# Substitutions in a minibinder against an Agaricomycetes WD40 protein

The target was the anaphase-promoting complex subunit 4-like WD40 domain-containing protein from Agaricomycetes.

Target sequence: MTDVTTGQRTRKIRAHREIINSIDRTMASGSGIELIATGSDDGTVKIWEGGEEAGKQAVATFEVKCPVTSVCWSVDGNSVYVGAIDNEVHIYDLRKGEQVSSLMGHAETPTSLSLSPNGNYLLSPSFSSQTIIWDVRPFSPSPNRIHRVLQGAPAGFENTLLRGAWSKDDGGKRVALGGADRMVCIWDVDSGRILYKLPGHKGTVTAVDFHPKEPIILTGSKDGTMLLGEIEAGLNV

Starting binder sequence: SSPPLQRFLDILEANRGLIESGDYDGFFARGERAAEEIAAQTPDPEEARSASMNASNILIALRMAPDAAEKLRLLDEAKSFYS

Predicted complex (target, then binder):
């Protein structure tokens, strides 16, 4: 039984028949109601309302029809980006209740999805060890919406879902991803170049996040440790 | 912009009145047909694929817009962006 915790008071809801691989939260446009997206091995993405009076049933269910590895809300809360084992990033429109598009270009399963701070770009690492930054603006200069293809953070062979992050500056100038090489790779988005490769962990680095104001990155590893890494803007560009 | 994509945008503009009158089904049916036609009429396969992808992206953005005012604003934005 796979459960989702919502609201201030803990509630257990049987959300999916299989493992939940990803959860994301947003605030509904205009209403302020918390919305939660869950993606599962059972091939569905489900949408839930938060709050004291939230029902015990999903308010929407999207049939992806293959295991879902990642979900991510658009900045305005009207769309859900969905990574799945069919190597696609599916885009569902909440208002229409259906899939409206797919981002195609990954050779292997996308492992996580992370939205840039302004909502214009989507970071999508994959098991191929290539990471794509997708252009999710209404109109893109790239017809296939590929903004950058990044390399340098190996996915390894253990099928670990590696989660990347964007720097918290307005434009999202940097992205970071941990790797099976026990390193954290940090890229400059505009150039696609590696800025840093940070050592320190003794196992696969599975999670990273940037500090909102200081040049610091938080990293977590399969070795059970977390590290704070100091970085400096513009160094070695 | 490519000539096939510009022809597509001209067709959408010619159909602007369907958005203004609330006939979204009519607008999108004509838009989808136009997208198929520019792909079929473009001899270079890469140019056809690029134009087809851009046309699809434009139609998706317009479908996702919540009302006529936003659809019209995005149509004008698309014409500027791809000019």
């Amino acid at each position: 039984m796979t459960d989702v915790t919502t609201g201030q008071r803990t509630r257990k809801i049987r959300a999916h028949r299989e493992i939940i691989n990803s959860i994301d939260r947003t605030m509904a446009s205009g209403s302020g109601i918390e919305l939660i997206a869950t993606g599962s091995d059972d091939g569905t993405v489900k949408i839930w309302e938060g709050g004291e009076e939230a029902g015990k049933q999903a308010v929407a269910t999207f049939e992806v029809k293959c295991p879902v590895t990642s979900v991510c809300w658009s900045v305005d809360g009207n769309s859900v980006y969905v990574g799945a084992i069919d190597n696609e990033v599916h885009i569902y429109d909440l208002r229409k209740g259906e899939q409206v598009s797919s981002l195609m270009g990954h050779a292997e399963t996308p492992t996580s999805l992370s939205l840039s701070p302004n909502g214009n770009y989507l970071l999508s690492p994959s098991f191929s060890s290539q990471t794509i930054i997708w252009d999710v603006r209404p109109f893109s200069p790239s017809p296939n919406r590929i903004h950058r293809v990044l390399q340098g953070a190996p996915a390894g062979f253990e099928n670990t879902l590696l989660r990347g992050a964007w720097s918290k500056d307005d434009g999202g100038k940097r992205v970071a991803l941990g790797g099976a090489d026990r390193m954290v790779c940090i890229w400059d988005v505009d150039s696609g170049r590696i800025l840093y490769k940070l050592p320190g962990h003794k196992g696969t680095v599975t999670a990273v996040d940037f500090h909102p104001k200081e040049p610091i990155i938080l990293t977590g590893s399969k070795d059970g440790t977390m590290l704070l890494g100091e970085i400096e803007a513009g160094l070695n560009v | 912009s490519s000539p096939p994509l510009q022809r597509f945008l001209d067709i959408l503009e010619a159909n602007r009145g369907l958005i203004e009158s609330g006939d979204y089904d009519g607008f999108f049916a004509r838009g989808e047909r136009a997208a198929e036609e520019i792909a079929a009429q473009t001899p270079d396969p890469e140019e056809a694929r690029s134009a087809s992808m851009n046309a699809s992206n434009i139609l998706i953005a317009l479908r996702m817009a919540p009302d006529a005012a936003e659809k019209l604003r995005l149509l004008d934005e698309a014409k500027s962006f791809y000019s």

However plausible they look, the structures and binding effects described here were all computed rather than measured.

1. Swapped into the starting design, A61E severely impaired predicted binding. A61, on binder helix 3, had rested against target P138 and F139, and with glutamate there the binder could no longer be placed reliably on the target. A methyl group suits a spot beside proline and phenylalanine rings, whereas glutamate probably brought both too much bulk and a charge that is costly to bury. The starting design remained the running best.

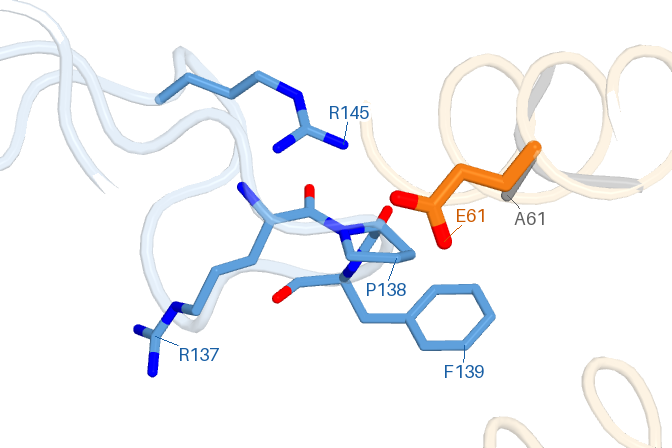
A61E laid onto the earlier design's pose, with the old side chain in gray, the new one in orange, and target R137, P138, F139 and R145 in blue. Each close-up shows one of several predicted models, with close polar atoms joined by dashes; the description keeps to bonds found in a majority of the models.

2. Relative to the running best, F81R greatly weakened the modelled association. On binder helix 4, F81 had lain across target loop residues F139, S140 and P141, but the arginine variant found no convincing binding mode. A flexible, charged side chain was presumably a poor replacement for a flat hydrophobic ring on that surface, and F81 stayed.

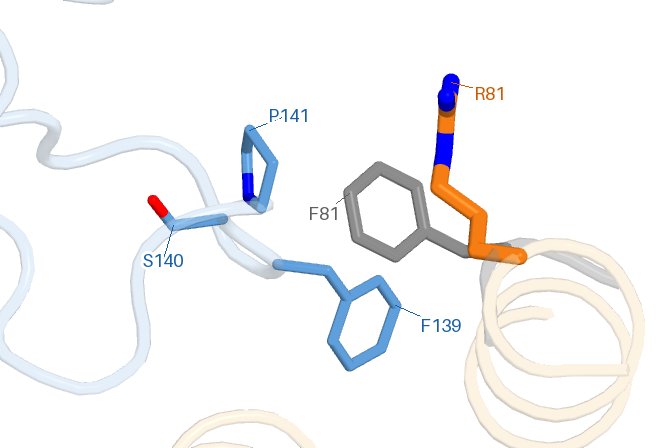
F81R laid onto the earlier design's pose, beside target F139, S140 and P141.

3. M64K, when placed in the running best, shifted predicted binding sharply for the worse. The methionine, near the end of binder helix 3, had packed against target V100, while the lysine only grazed target S79, D93, R95, K96 and V100. Binder N57 also lost its hydrogen bond to target R145. The variant seemed to have given up hydrophobic packing without gaining a firm polar contact, and it was dropped.

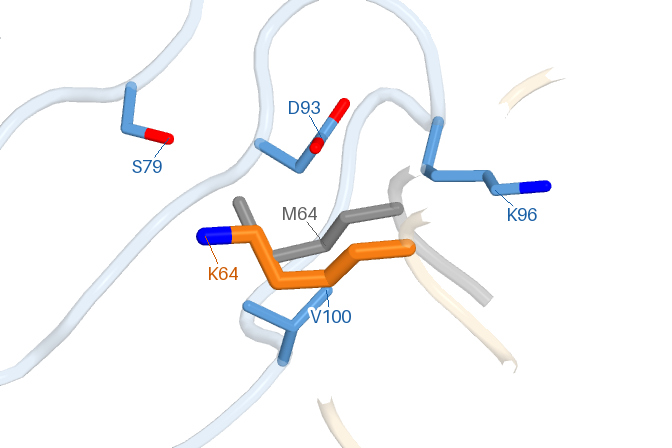
M64K with target S79, D93, K96 and V100.

4. Variant I60R gave a large loss of predicted affinity. I60, on binder helix 3, had sat against S101 on a target strand. The arginine variant had no trustworthy pose from which to read contacts, so I can only infer that this spot suited a compact aliphatic group better than a long, charged one. The isoleucine was retained.

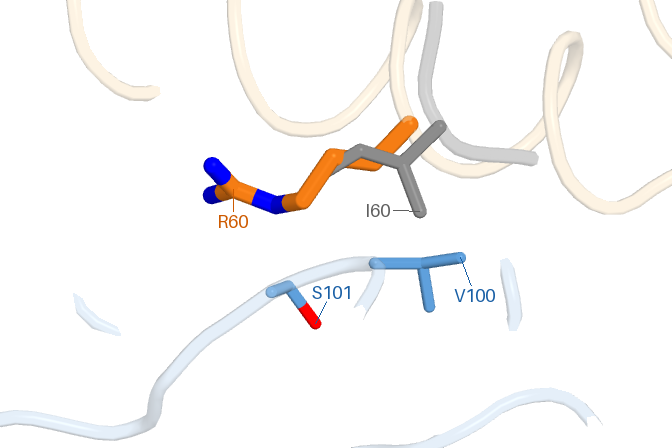
I60R beside target V100 and S101.

5. According to the prediction, R63S likely enhanced binding. R63, on binder helix 3, had made a hydrogen bond through its backbone to target K96, whereas the serine hardly reached that residue. The bond from binder N57 to target R145 disappeared too, so it was evidently dispensable. These losses did not explain the gain, although removing a positive charge near target K96 may have eased repulsion. The R63S variant became the running best.

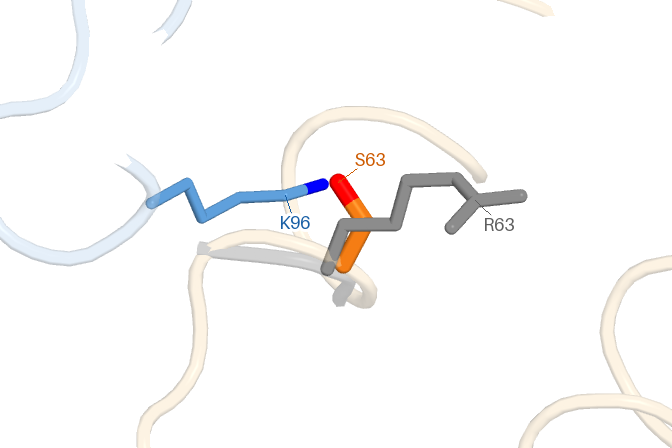
R63S next to target K96.

6. M64R rendered the binder less potent in the prediction. In the running best, binder M64 touched target V100, and its backbone was hydrogen-bonded to target R95. The arginine instead formed a salt bridge with target D93, hydrogen-bonded to target S79 and the backbone of N78, and leaned on N78. The whole pose shifted: binder E32 paired with target K96, binder R49 met target M104, and binder S50 bonded to the backbone of target P143. In exchange, binder M53 and N54 came off P143, and binder N57 lost its hydrogen bond to that proline's backbone. The new contacts apparently did not make up for the original fit, and M64 was kept.

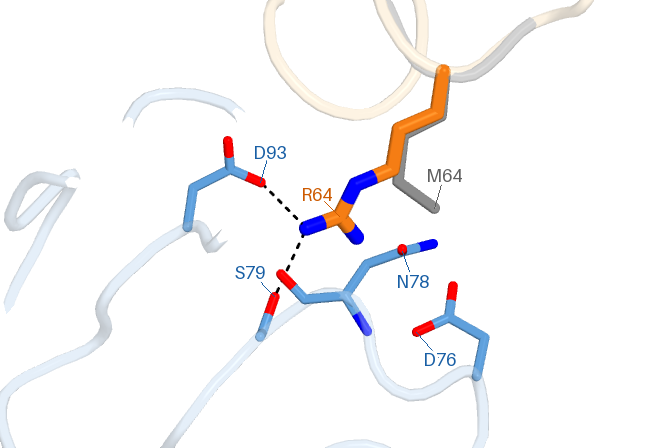
M64R, with the old binder laid onto the new pose, near target D76, N78, S79 and D93.

7. Introduced into the running best, A78I badly impaired computed binding. A78, on binder helix 4, was among the residues surrounding target F139, and the isoleucine variant had no well-defined placement. Since both side chains are nonpolar, size was the likely problem, with the β-branched isoleucine taking up room that the target ring needed. The substitution was discarded.

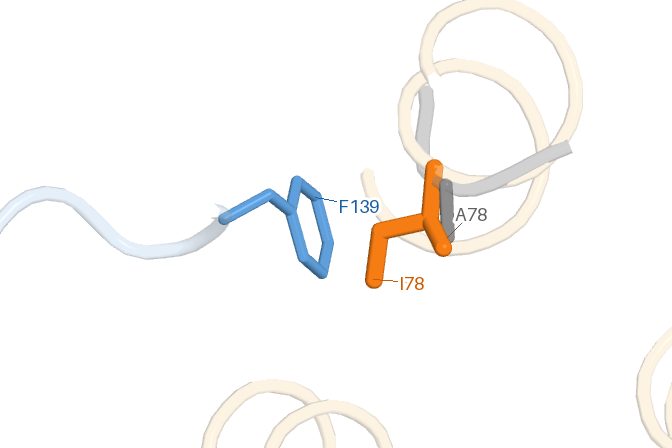
A78I laid onto the earlier design's pose, beside target F139.

8. Compared with the running best, L74F markedly weakened the predicted association. L74, a turn earlier on binder helix 4, also contacted target F139, and again the variant could not be docked with confidence. Aromatic rings can pack well together, but here the larger, more rigid side chain probably did not fit the space that leucine filled. L74 stayed.

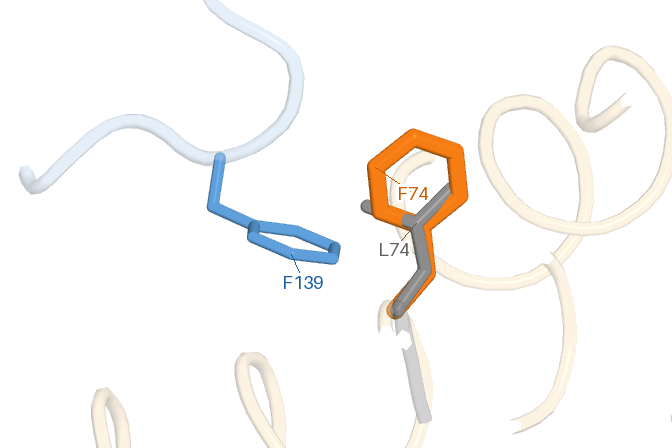
L74F laid onto the earlier design's pose, with target F139.

9. R33K, when placed in the running best, left predicted binding about where it was. This position lay on binder helix 2, and neither arginine nor lysine made a persistent contact with the target. Little change was a reasonable result for a substitution that preserved charge outside the interface, and it was not carried forward.

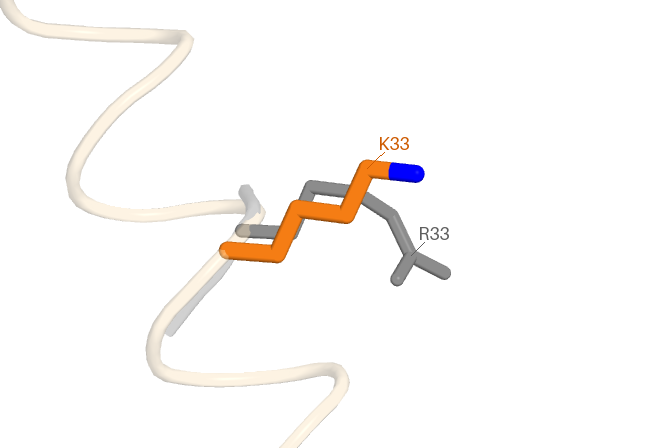
R33K, with no target residue close enough to be drawn.

10. Variant F81M showed a steep loss of predicted affinity. Methionine touched target F139, S140 and P141 just as the binder's phenylalanine had, and binder Y82 even gained a hydrogen bond to the backbone of target S140. The contacts alone therefore did not account for the loss. My reading is that a flexible thioether could reach the same residues without supplying the broad, rigid face of a ring. The running best was unchanged.

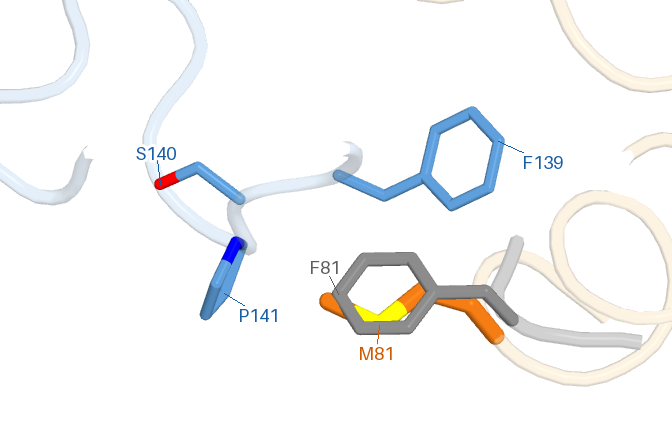
F81M against target F139, S140 and P141.

11. Going by the model, I58T likely had no appreciable effect on binding. Isoleucine and threonine at this position on binder helix 3 both packed against target F139. Threonine keeps the β-branch and a methyl group, which may have been all that this contact required. With no clear gain, the running best kept I58.

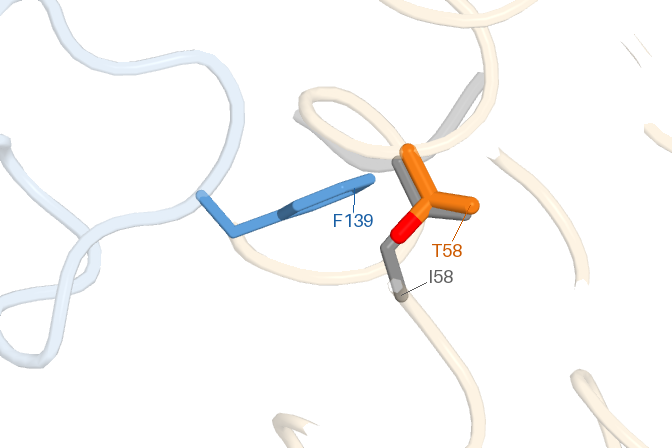
I58T beside target F139.

12. F81A made the binder far less potent in the calculation. The binder's ring had covered target F139, S140 and P141, and cutting it back to a methyl group left no dependable pose. Alanine adds neither charge nor bulk, so this result suggested that the ring itself was doing much of the work. The variant was set aside.

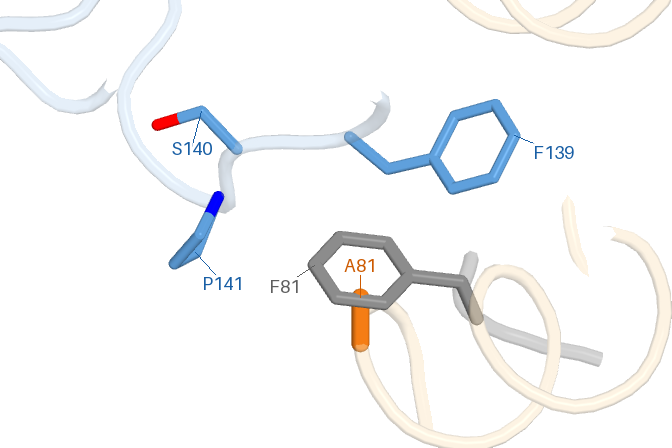
F81A with target F139, S140 and P141.

13. Swapped into the running best, F81L strongly impaired modelled binding. Leucine kept the contact with target F139 but lost those that phenylalanine had made with target S140 and P141. A sizeable hydrophobic group was apparently not enough, as the branched side chain did not spread along the loop like the ring. Binder F81 was again retained.

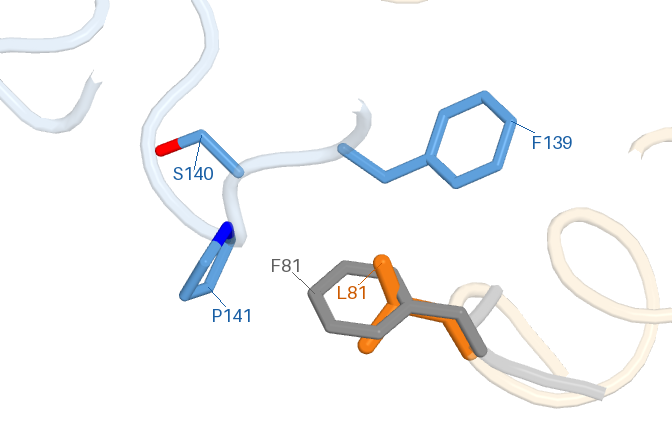
F81L near target F139, S140 and P141.

14. Relative to the running best, A61L greatly weakened the predicted association. In this background binder A61 touched target F139. Leucine contacted both P138 and F139 of the target, but binder I58 lost its own contact with F139. The larger side chain may have wedged helix 3 away from the ring. Taken with A61E, this pointed to a size limit at position 61 regardless of polarity, and the alanine stayed.

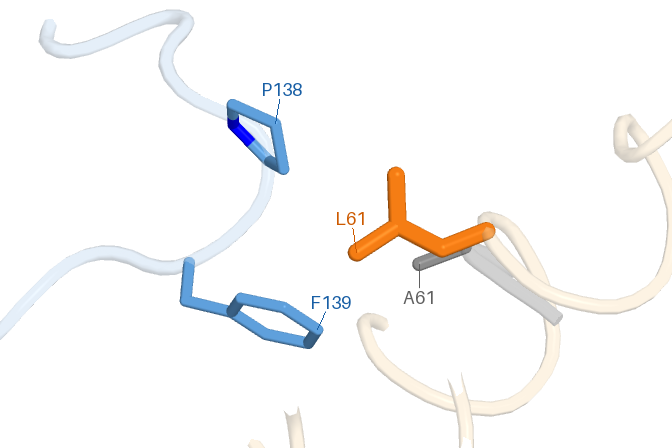
A61L beside target P138 and F139.

15. F81V, once in the running best, moved computed binding far in the unfavorable direction. In place of the phenylalanine's packing along target F139, S140 and P141, there was no credible bound arrangement. Valine was probably too short to span that stretch, in keeping with the other non-aromatic replacements, and it was not adopted.

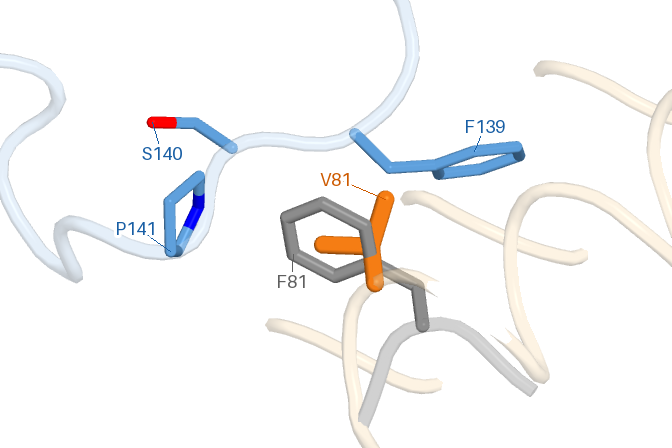
F81V alongside target F139, S140 and P141.

16. Variant N54Y gave a gain in predicted affinity. N54, on binder helix 3, had touched only target P143. The tyrosine lay along target P141, S142 and P143 and hydrogen-bonded to the backbone of P141. Elsewhere, binder A61 regained contact with target P138, and binder Y82 bonded to the backbone of target S140. Aromatic rings pack well against prolines, and exposed loop backbone offers partners for a hydroxyl, so tyrosine plausibly suited both features of this segment. The substitution was carried forward.

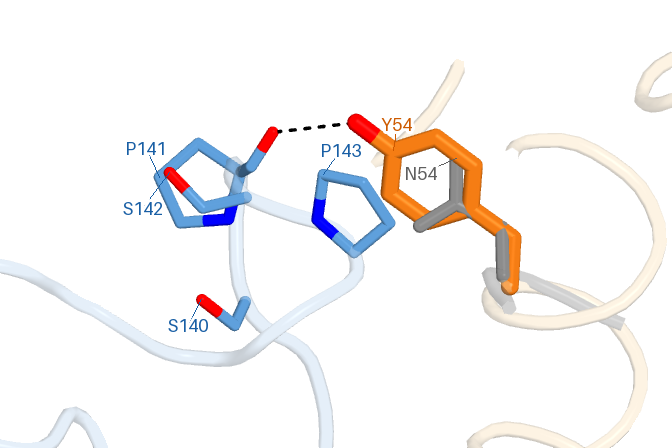
N54Y with target S140, P141, S142 and P143.

The best design overall was R63S+N54Y, which was predicted to bind far better than the starting design and had a confidently modelled interface.

Final binder sequence: SSPPLQRFLDILEANRGLIESGDYDGFFARGERAAEEIAAQTPDPEEARSASMYASNILIALSMAPDAAEKLRLLDEAKSFYS

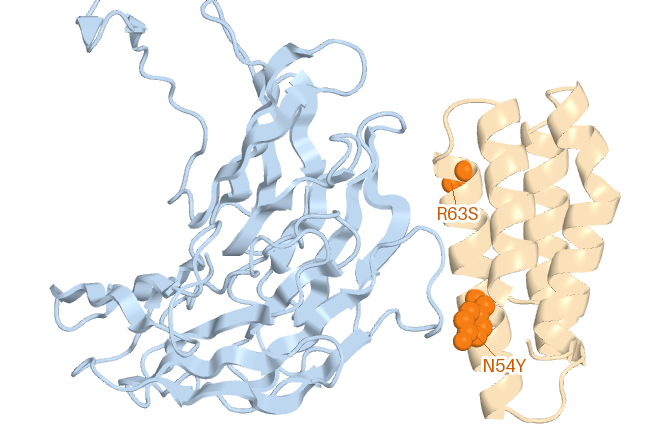
The whole final complex, with the target in pale blue, the binder in pale orange and the side chains changed by R63S+N54Y as orange spheres.

The predictions favored a binder that fitted closely around the target loop from P138 to N144. At its center, target F139 was surrounded by binder I58, A61, L74, E77, A78, F81 and Y82. The preferred side chains were a small alanine at binder positions 61 and 78, leucine over phenylalanine at 74, and phenylalanine at 81, where no other aromatic was tried. Position 58 accepted either isoleucine or threonine. Further along the loop, the predictions favored tyrosine at binder position 54. Binder Y54, N57 and Y82 all hydrogen-bonded to the target backbone, while binder M53 covered target P143 and N144.

Beside target R95, K96, V100 and S101, the better predicted binders had uncharged side chains: isoleucine at 60, serine at 63 and methionine at 64. The changes to avoid were added charge at binder positions 60, 61 and 64, added bulk at 61, 74 and 78, and loss of the ring at 81. New salt bridges did not improve predicted binding when they came at the cost of the fit around target P143.